# Designing a minibinder against a ribosomal-protein-alanine acetyltransferase

The target is ribosomal-protein-alanine acetyltransferase from Rhodobacterales.

Target sequence: MTPIQMAKIHAAAFTKQRPWSEMEFATLIQSKLVFIIANSHCFALGRTVADEVELLTLATDPEQRRHGHAQDCLDRFHQEARARQASTSILEVALDNQAACRLYQNNHYNIVAERPNYYRRPNGQCITALIMSRAL

Starting binder sequence: QIDFEALERNPEEYFSSRLRRLREKLKKKGQEGIAKYYDLRRRFYRAKFNNDDAALKEVAEEIERILQ

Predicted starting complex, target first:
């Protein structure tokens, strides 16, 4: 999966925020700490530092949702994180992203902290960010 | 004292070498500490991504104050 393909999927998947550009993805994947897990319609970016991996983004083509692509990427993401000696996975997700919250809860992630009013939506509504983590 | 030369030379190594100590110290403060840890981690990588040296130094100063 190329930076152009990642930017296209990310922009389609995350319509409530500024999409990341092709150049931003190209820069991220140059770091030896960053890894990509991808299939035809979904990708995950991880960054492993010491014993902890962060899921930077998990993006699925909205027209291909509910075909198990996100679950496949997440499973492979955890396998790669373990191979890189991570013992903990951390992520941040908007409270109003119920589909992502359910996915992570079904994958053994638990809420470990909250950031109230962290995201500001165009309608002026403020949304809590959930910090979730799991043992690997 | 903050080693600004080390920070400028290799920001990722500067942060990664302090990560475990930072996490353990902040984790003991409960949910607010965990949120602070994640905030510092994100701000560091955002500053590095944007080549924002002033922001990198600001985050490093805060990290060093926490670690003493």

All structures and outcomes here are computed predictions, plausible but untested by experiment.

## The central helix and its neighbor

What happens with glutamate in place of the binder's Arg41 and glutamine in place of its Tyr45, both on helix 3?

This variant is predicted to bind far worse than the starting design. Arg41 forms salt bridges with target Glu52 and Glu54 and a hydrogen bond to the backbone of target Arg47, the residue Tyr45 rests against. The variant cannot be placed reliably on the target, but a glutamate would plausibly be repelled by those two acids.

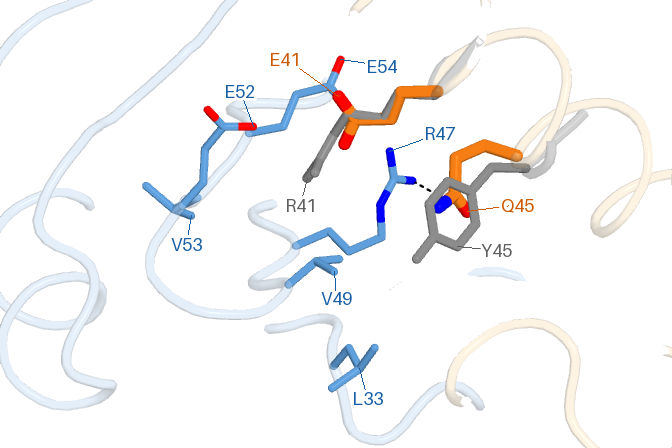
Glutamate in place of Arg41 and glutamine in place of Tyr45 near target Arg47, Glu52 and Glu54, with old side chains gray, new ones orange and target residues blue. Each close-up shows one of several predicted models, with close polar atoms joined by dashes; the discussion ignores those that don't recur across predictions.

What if glutamine in place of Tyr45 comes with proline in place of Gln31, earlier in helix 3?

Predicted binding is worse, and the start remains the running best. Gln31 ordinarily touches target Ala113, but this variant's contacts are also uncertain. Proline may disturb the helix, or the aromatic ring at position 45 may be missed.

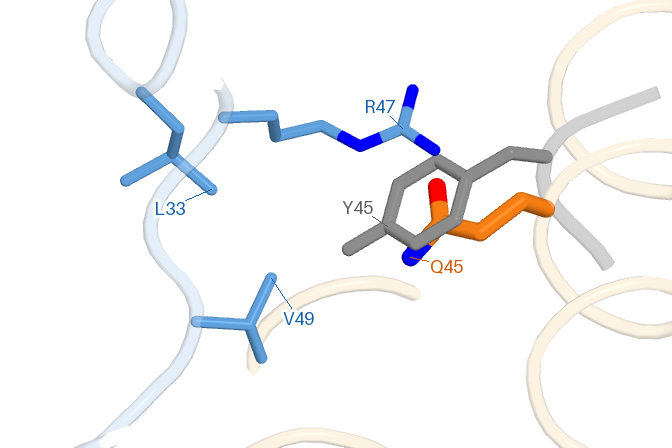
Glutamine in place of Tyr45, beside target Leu33, Arg47 and Val49.

How do arginine in place of Tyr37 and phenylalanine in place of Tyr45 fare?

The variant is predicted to bind far better and becomes the running best. On helix 3, Arg37 makes a salt bridge with target Glu52, where tyrosine offered a hydrogen bond and packing. Phe45 keeps the contact with target Arg47 and adds target Leu33 and Val49, nonpolar neighbors that should suit a ring without a hydroxyl. Either edit could contribute.

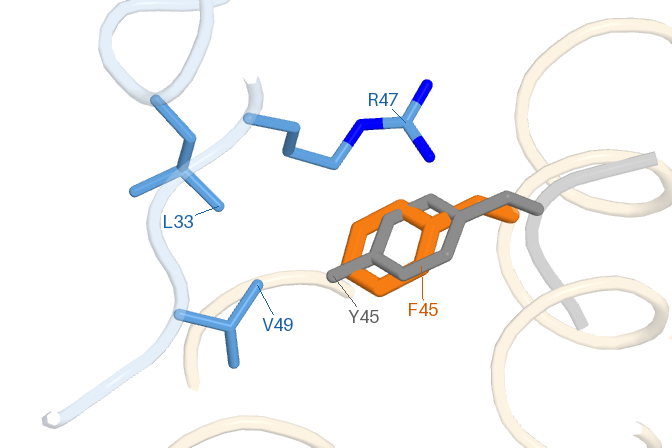
Phenylalanine in place of Tyr45, with target Leu33, Arg47 and Val49.

What does leucine in place of Ser16 do on helix 2?

It is predicted to be very harmful. Serine only grazes target Val49 and Ala50, whereas leucine presses against both. Binder Arg20 loses its salt bridge to target Asp51, although binder Arg23 gains one to target Glu52, so the added bulk may shift the helix.

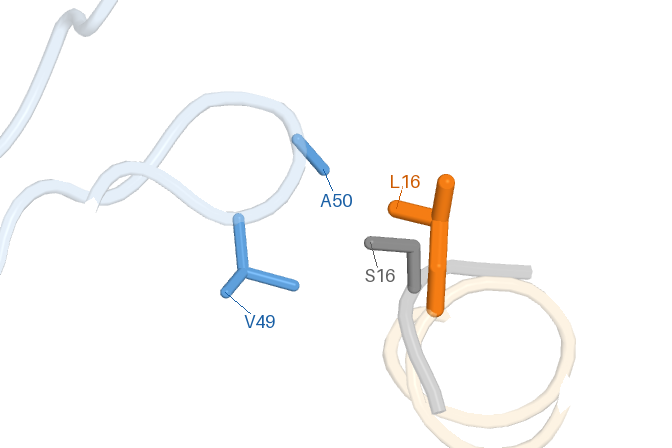
Leucine in place of Ser16, next to target Val49 and Ala50.

What follows from lysine in place of Arg20, on helix 2, and glutamine in place of Arg41?

The pair is predicted to be helpful, and both edits are carried forward. Lys20 rests against target Asp51 without arginine's salt bridge. Gln41 trades several contacts, including bridges to target Glu52 and Glu54, for a hydrogen bond to Glu54. Meanwhile binder Leu19 reaches target Ala50 and binder Arg23 pairs with target Glu52, which may reflect a better overall fit.

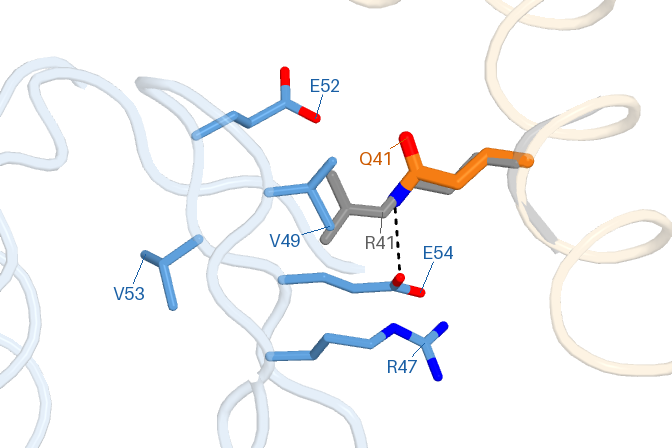
Glutamine in place of Arg41, among target Arg47, Val49, Glu52 and Glu54.

## The rim and the acidic patch

How does the binder respond to isoleucine in place of Glu12, on helix 2?

It is predicted to bind worse than the running best. Both side chains lie against target Leu33, but only glutamate forms a hydrogen bond with target Ser31, and losing that bond is the likely cost.

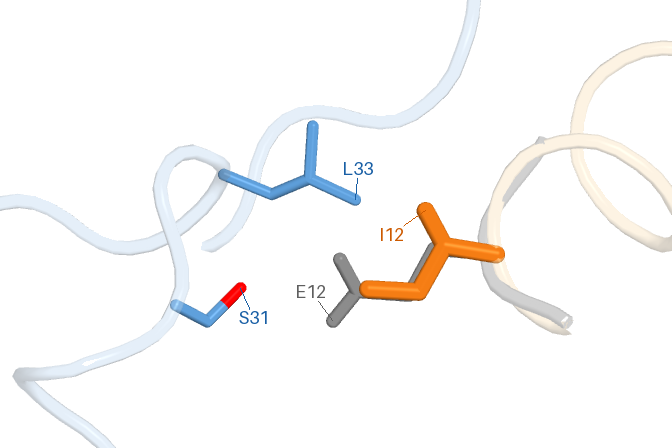
Isoleucine in place of Glu12, by target Ser31 and Leu33.

What about arginine in place of Lys20 together with tryptophan in place of Arg42, on helix 3?

Predicted binding is far worse. Lys20's contact with target Asp51 and Arg42's salt bridges to target Glu54 and Glu92 disappear, and neither new residue finds a lasting partner. A bulky, uncharged ring may fit poorly among these acids, though its effect is not isolated.

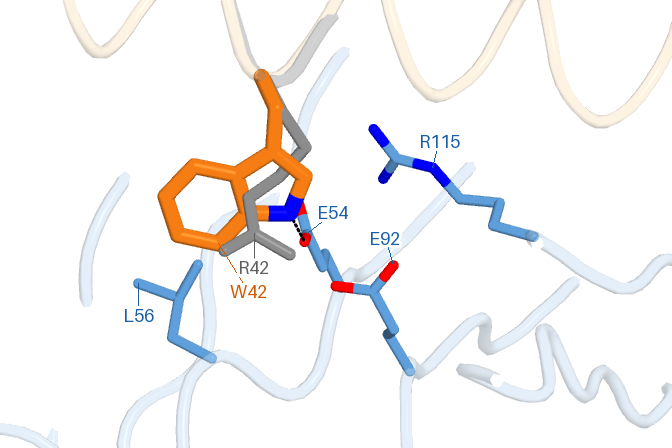
Tryptophan in place of Arg42, near target Glu54, Glu92 and Arg115.

What is the effect of alanine in place of Phe49, farther along helix 3?

This variant is predicted to bind better and takes over as the running best. Phenylalanine lies against target Thr27 and Leu28, while alanine just brushes Thr27. The contacts alone do not explain the gain.

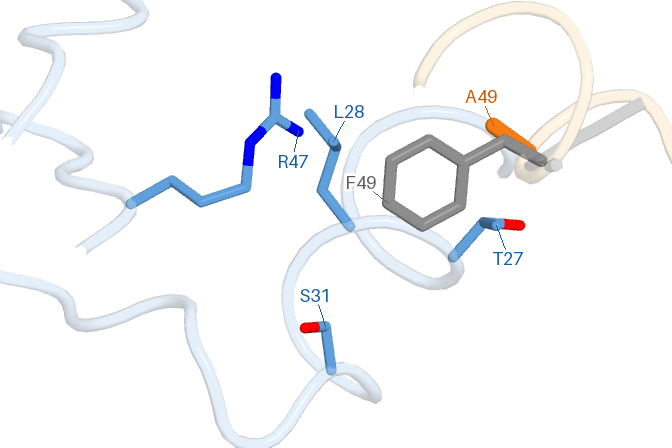
Alanine in place of Phe49, opposite target Thr27 and Leu28.

How does glycine in place of Arg42 fare alongside alanine in place of Arg65?

Together they are predicted to be harmless, but bring no gain and are not kept. Position 65, on helix 4, has no stable target contact either way. Glycine gives up the bridges to target Glu54 and Glu92 but also removes a positive charge close to target Arg115, and these effects may cancel.

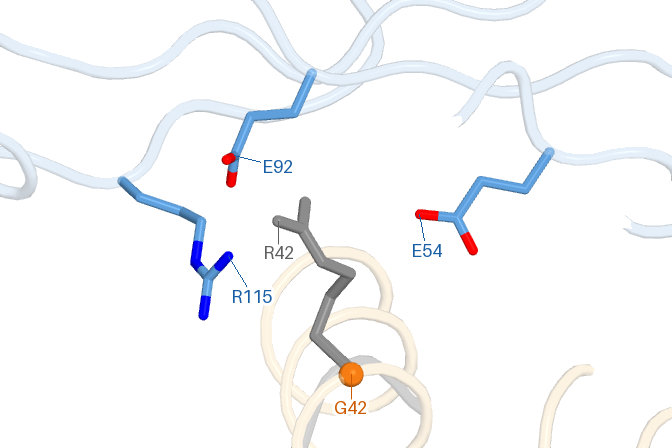
Glycine in place of Arg42, with target Glu54, Glu92 and Arg115.

## Helix 3 across the target's strands

What comes of methionine in place of Tyr38 and glutamate in place of Asp39?

Predicted binding is about the same, so the running best stands. Methionine retains tyrosine's packing against target Ile90 and Ile131, but loses target Glu92 and the hydrogen bond to target Glu54. Glu39 only skims target Arg115, with which aspartate formed a salt bridge. These polar contacts appear dispensable.

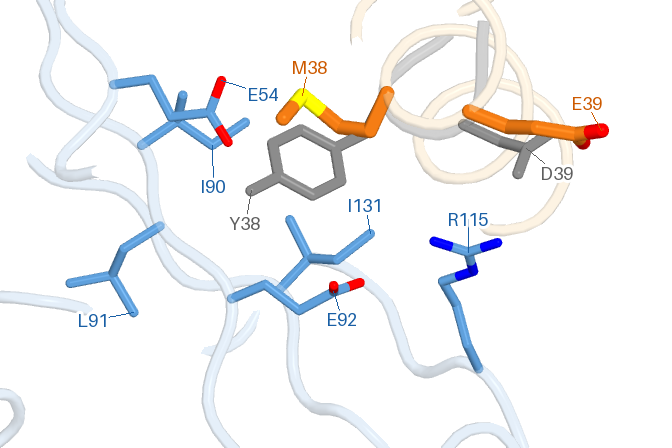
Methionine in place of Tyr38 and glutamate in place of Asp39, near target Glu54, Ile90, Arg115 and Ile131.

And if methionine in place of Tyr38 is paired with tyrosine in place of Arg37?

This combination is predicted to be harmful. Met38 again covers the two target isoleucines, while Tyr37 exchanges the salt bridge to target Glu52 for a hydrogen bond and packing. Since the previous variant tolerates methionine, suspicion falls on the lost charge.

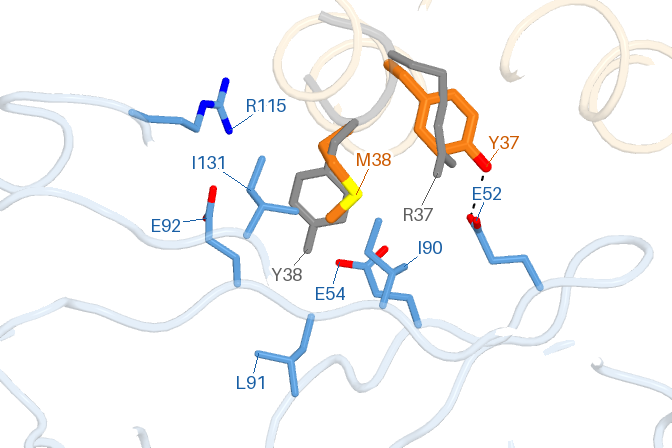
Methionine in place of Tyr38 and tyrosine in place of Arg37, by target Glu52, Glu54, Ile90 and Ile131.

What does asparagine in place of Arg46 do?

The edit is predicted to be neutral and is left behind. Neither side chain engages the target consistently, which probably explains the indifference.

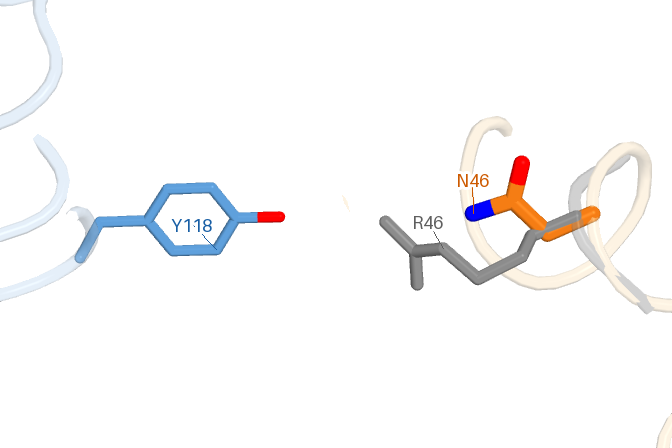
Asparagine in place of Arg46, with target Tyr118.

How does a variant with arginine in place of both Leu19, on helix 2, and Tyr38 compare?

It is predicted to bind far worse. Arg19 keeps leucine's contacts with target Val49 and Ala50 and bridges to target Glu52. Arg38 pairs with target Glu52, Glu54 and Glu92 but leaves target Ile131, and binder Arg23 and Asp39 lose their salt bridges. Burying charges against nonpolar surfaces may cost more than the new pairs return.

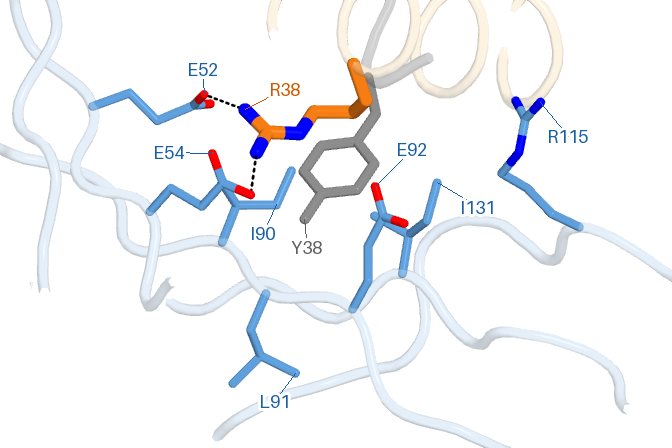
Arginine in place of Tyr38, among target Glu52, Glu54, Ile90, Glu92 and Ile131.

What does methionine in place of Tyr38 do alone?

It is predicted to be harmless, with no advantage, so tyrosine stays. Methionine lies against target Glu54, Ile90 and Ile131 without tyrosine's hydrogen bond, while binder Gln31 and Ala35 gain hydrogen bonds involving backbone atoms. Nonpolar packing seems to be this position's main job.

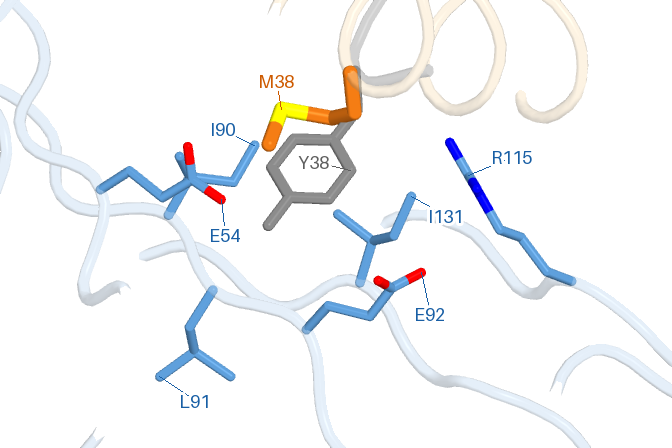
Methionine in place of Tyr38, beside target Glu54, Ile90 and Ile131.

## Around the target's loop and flanking strands

What happens with isoleucine in place of Ser16?

The variant is predicted to bind far worse. Serine lightly touches target Leu33, Val49 and Ala50, whereas isoleucine settles against Leu33. Binder Leu19 loses target Ala50, and binder Arg23 loses its bridge to target Glu52. Together with the leucine result, this suggests there is little room here.

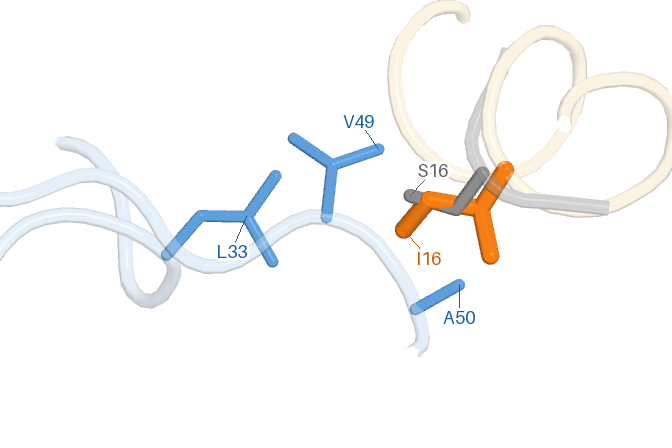
Isoleucine in place of Ser16, near target Leu33, Val49 and Ala50.

How does glutamate in place of Asp39 fare by itself?

Predicted binding hardly changes, and aspartate is retained. The salt bridge to target Arg115 dwindles to a glancing contact, so it probably contributes little.

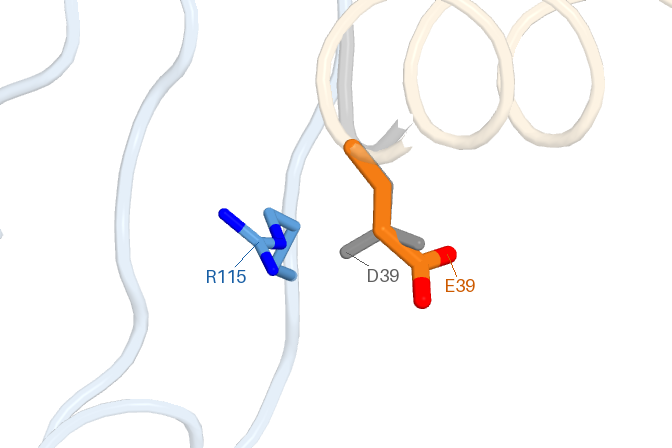
Glutamate in place of Asp39, next to target Arg115.

What about tyrosine in place of Arg37 as a single edit?

It is predicted to be very harmful. The salt bridge to target Glu52 gives way to a hydrogen bond and packing, binder Gln41 loses its bond to target Glu54, and binder Gln31 leaves target Val112. This isolates Arg37 as important, probably for its charge. Why the penalty is milder alongside Met38 is unclear.

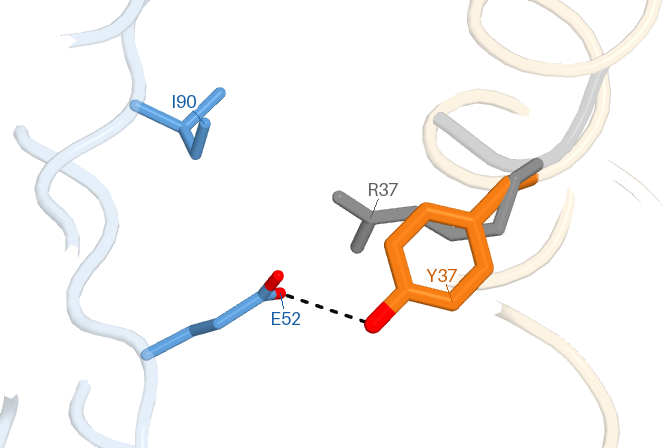
Tyrosine in place of Arg37, with target Glu52 and Ile90.

What results from alanine in place of Gln31?

The variant is predicted to bind about as well as the running best and is not adopted. Alanine keeps glutamine's contact with target Ala113 and drops the one with target Val112, apparently at little cost.

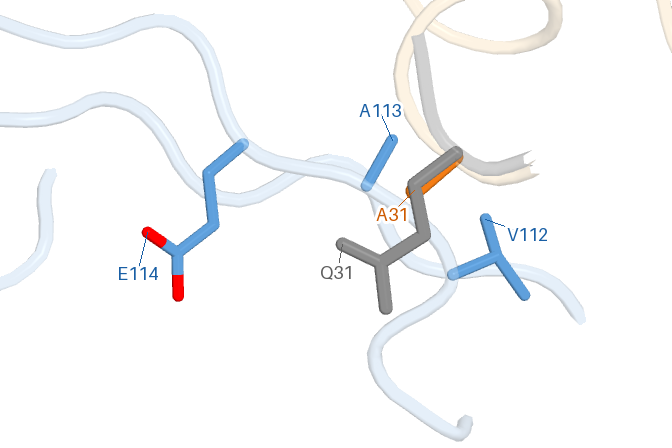
Alanine in place of Gln31, by target Val112, Ala113 and Glu114.

## The whole interface

The overall best design has lysine in place of Arg20, arginine in place of Tyr37, glutamine in place of Arg41, phenylalanine in place of Tyr45 and alanine in place of Phe49. It is predicted to bind far better than the start, through a confidently modelled interface.

Final binder sequence: QIDFEALERNPEEYFSSRLKRLREKLKKKGQEGIAKRYDLQRRFFRAKANNDDAALKEVAEEIERILQ

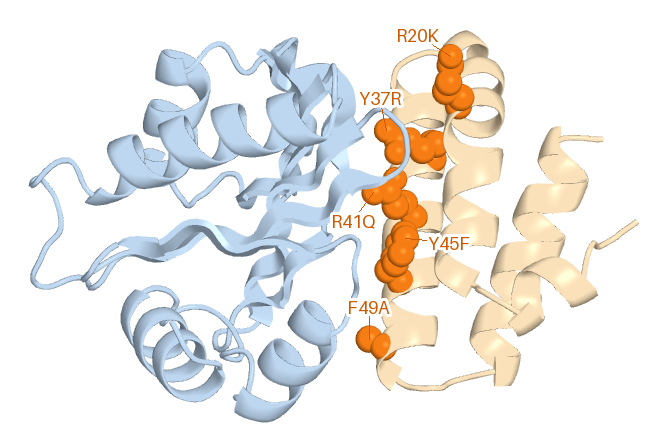
The final complex, with the target pale blue, the binder pale orange and side chains that differ from the start as orange spheres.

The predictions favor a binder with Arg37 facing target Glu52, Glu12 bonding to target Ser31, and tyrosine or methionine at position 38 covering target Ile90 and Ile131. They prefer small side chains at binder positions 16 and 49. Binder Phe45 and Leu19 on the nonpolar surface around target Val49, and binder Lys20 and Gln41 beside the target's acids, also belong to the favored design, though the evidence for each comes from paired edits.

Binder positions 31, 39, 42, 46 and 65 each tolerate at least one substitution. The predictions argue against bulk at position 16, tyrosine at 37 and isoleucine at 12. Less certainly, because these edits come in pairs, they disfavor arginine at 19 or 38, proline at 31, glutamate at 41, tryptophan at 42 and glutamine at 45.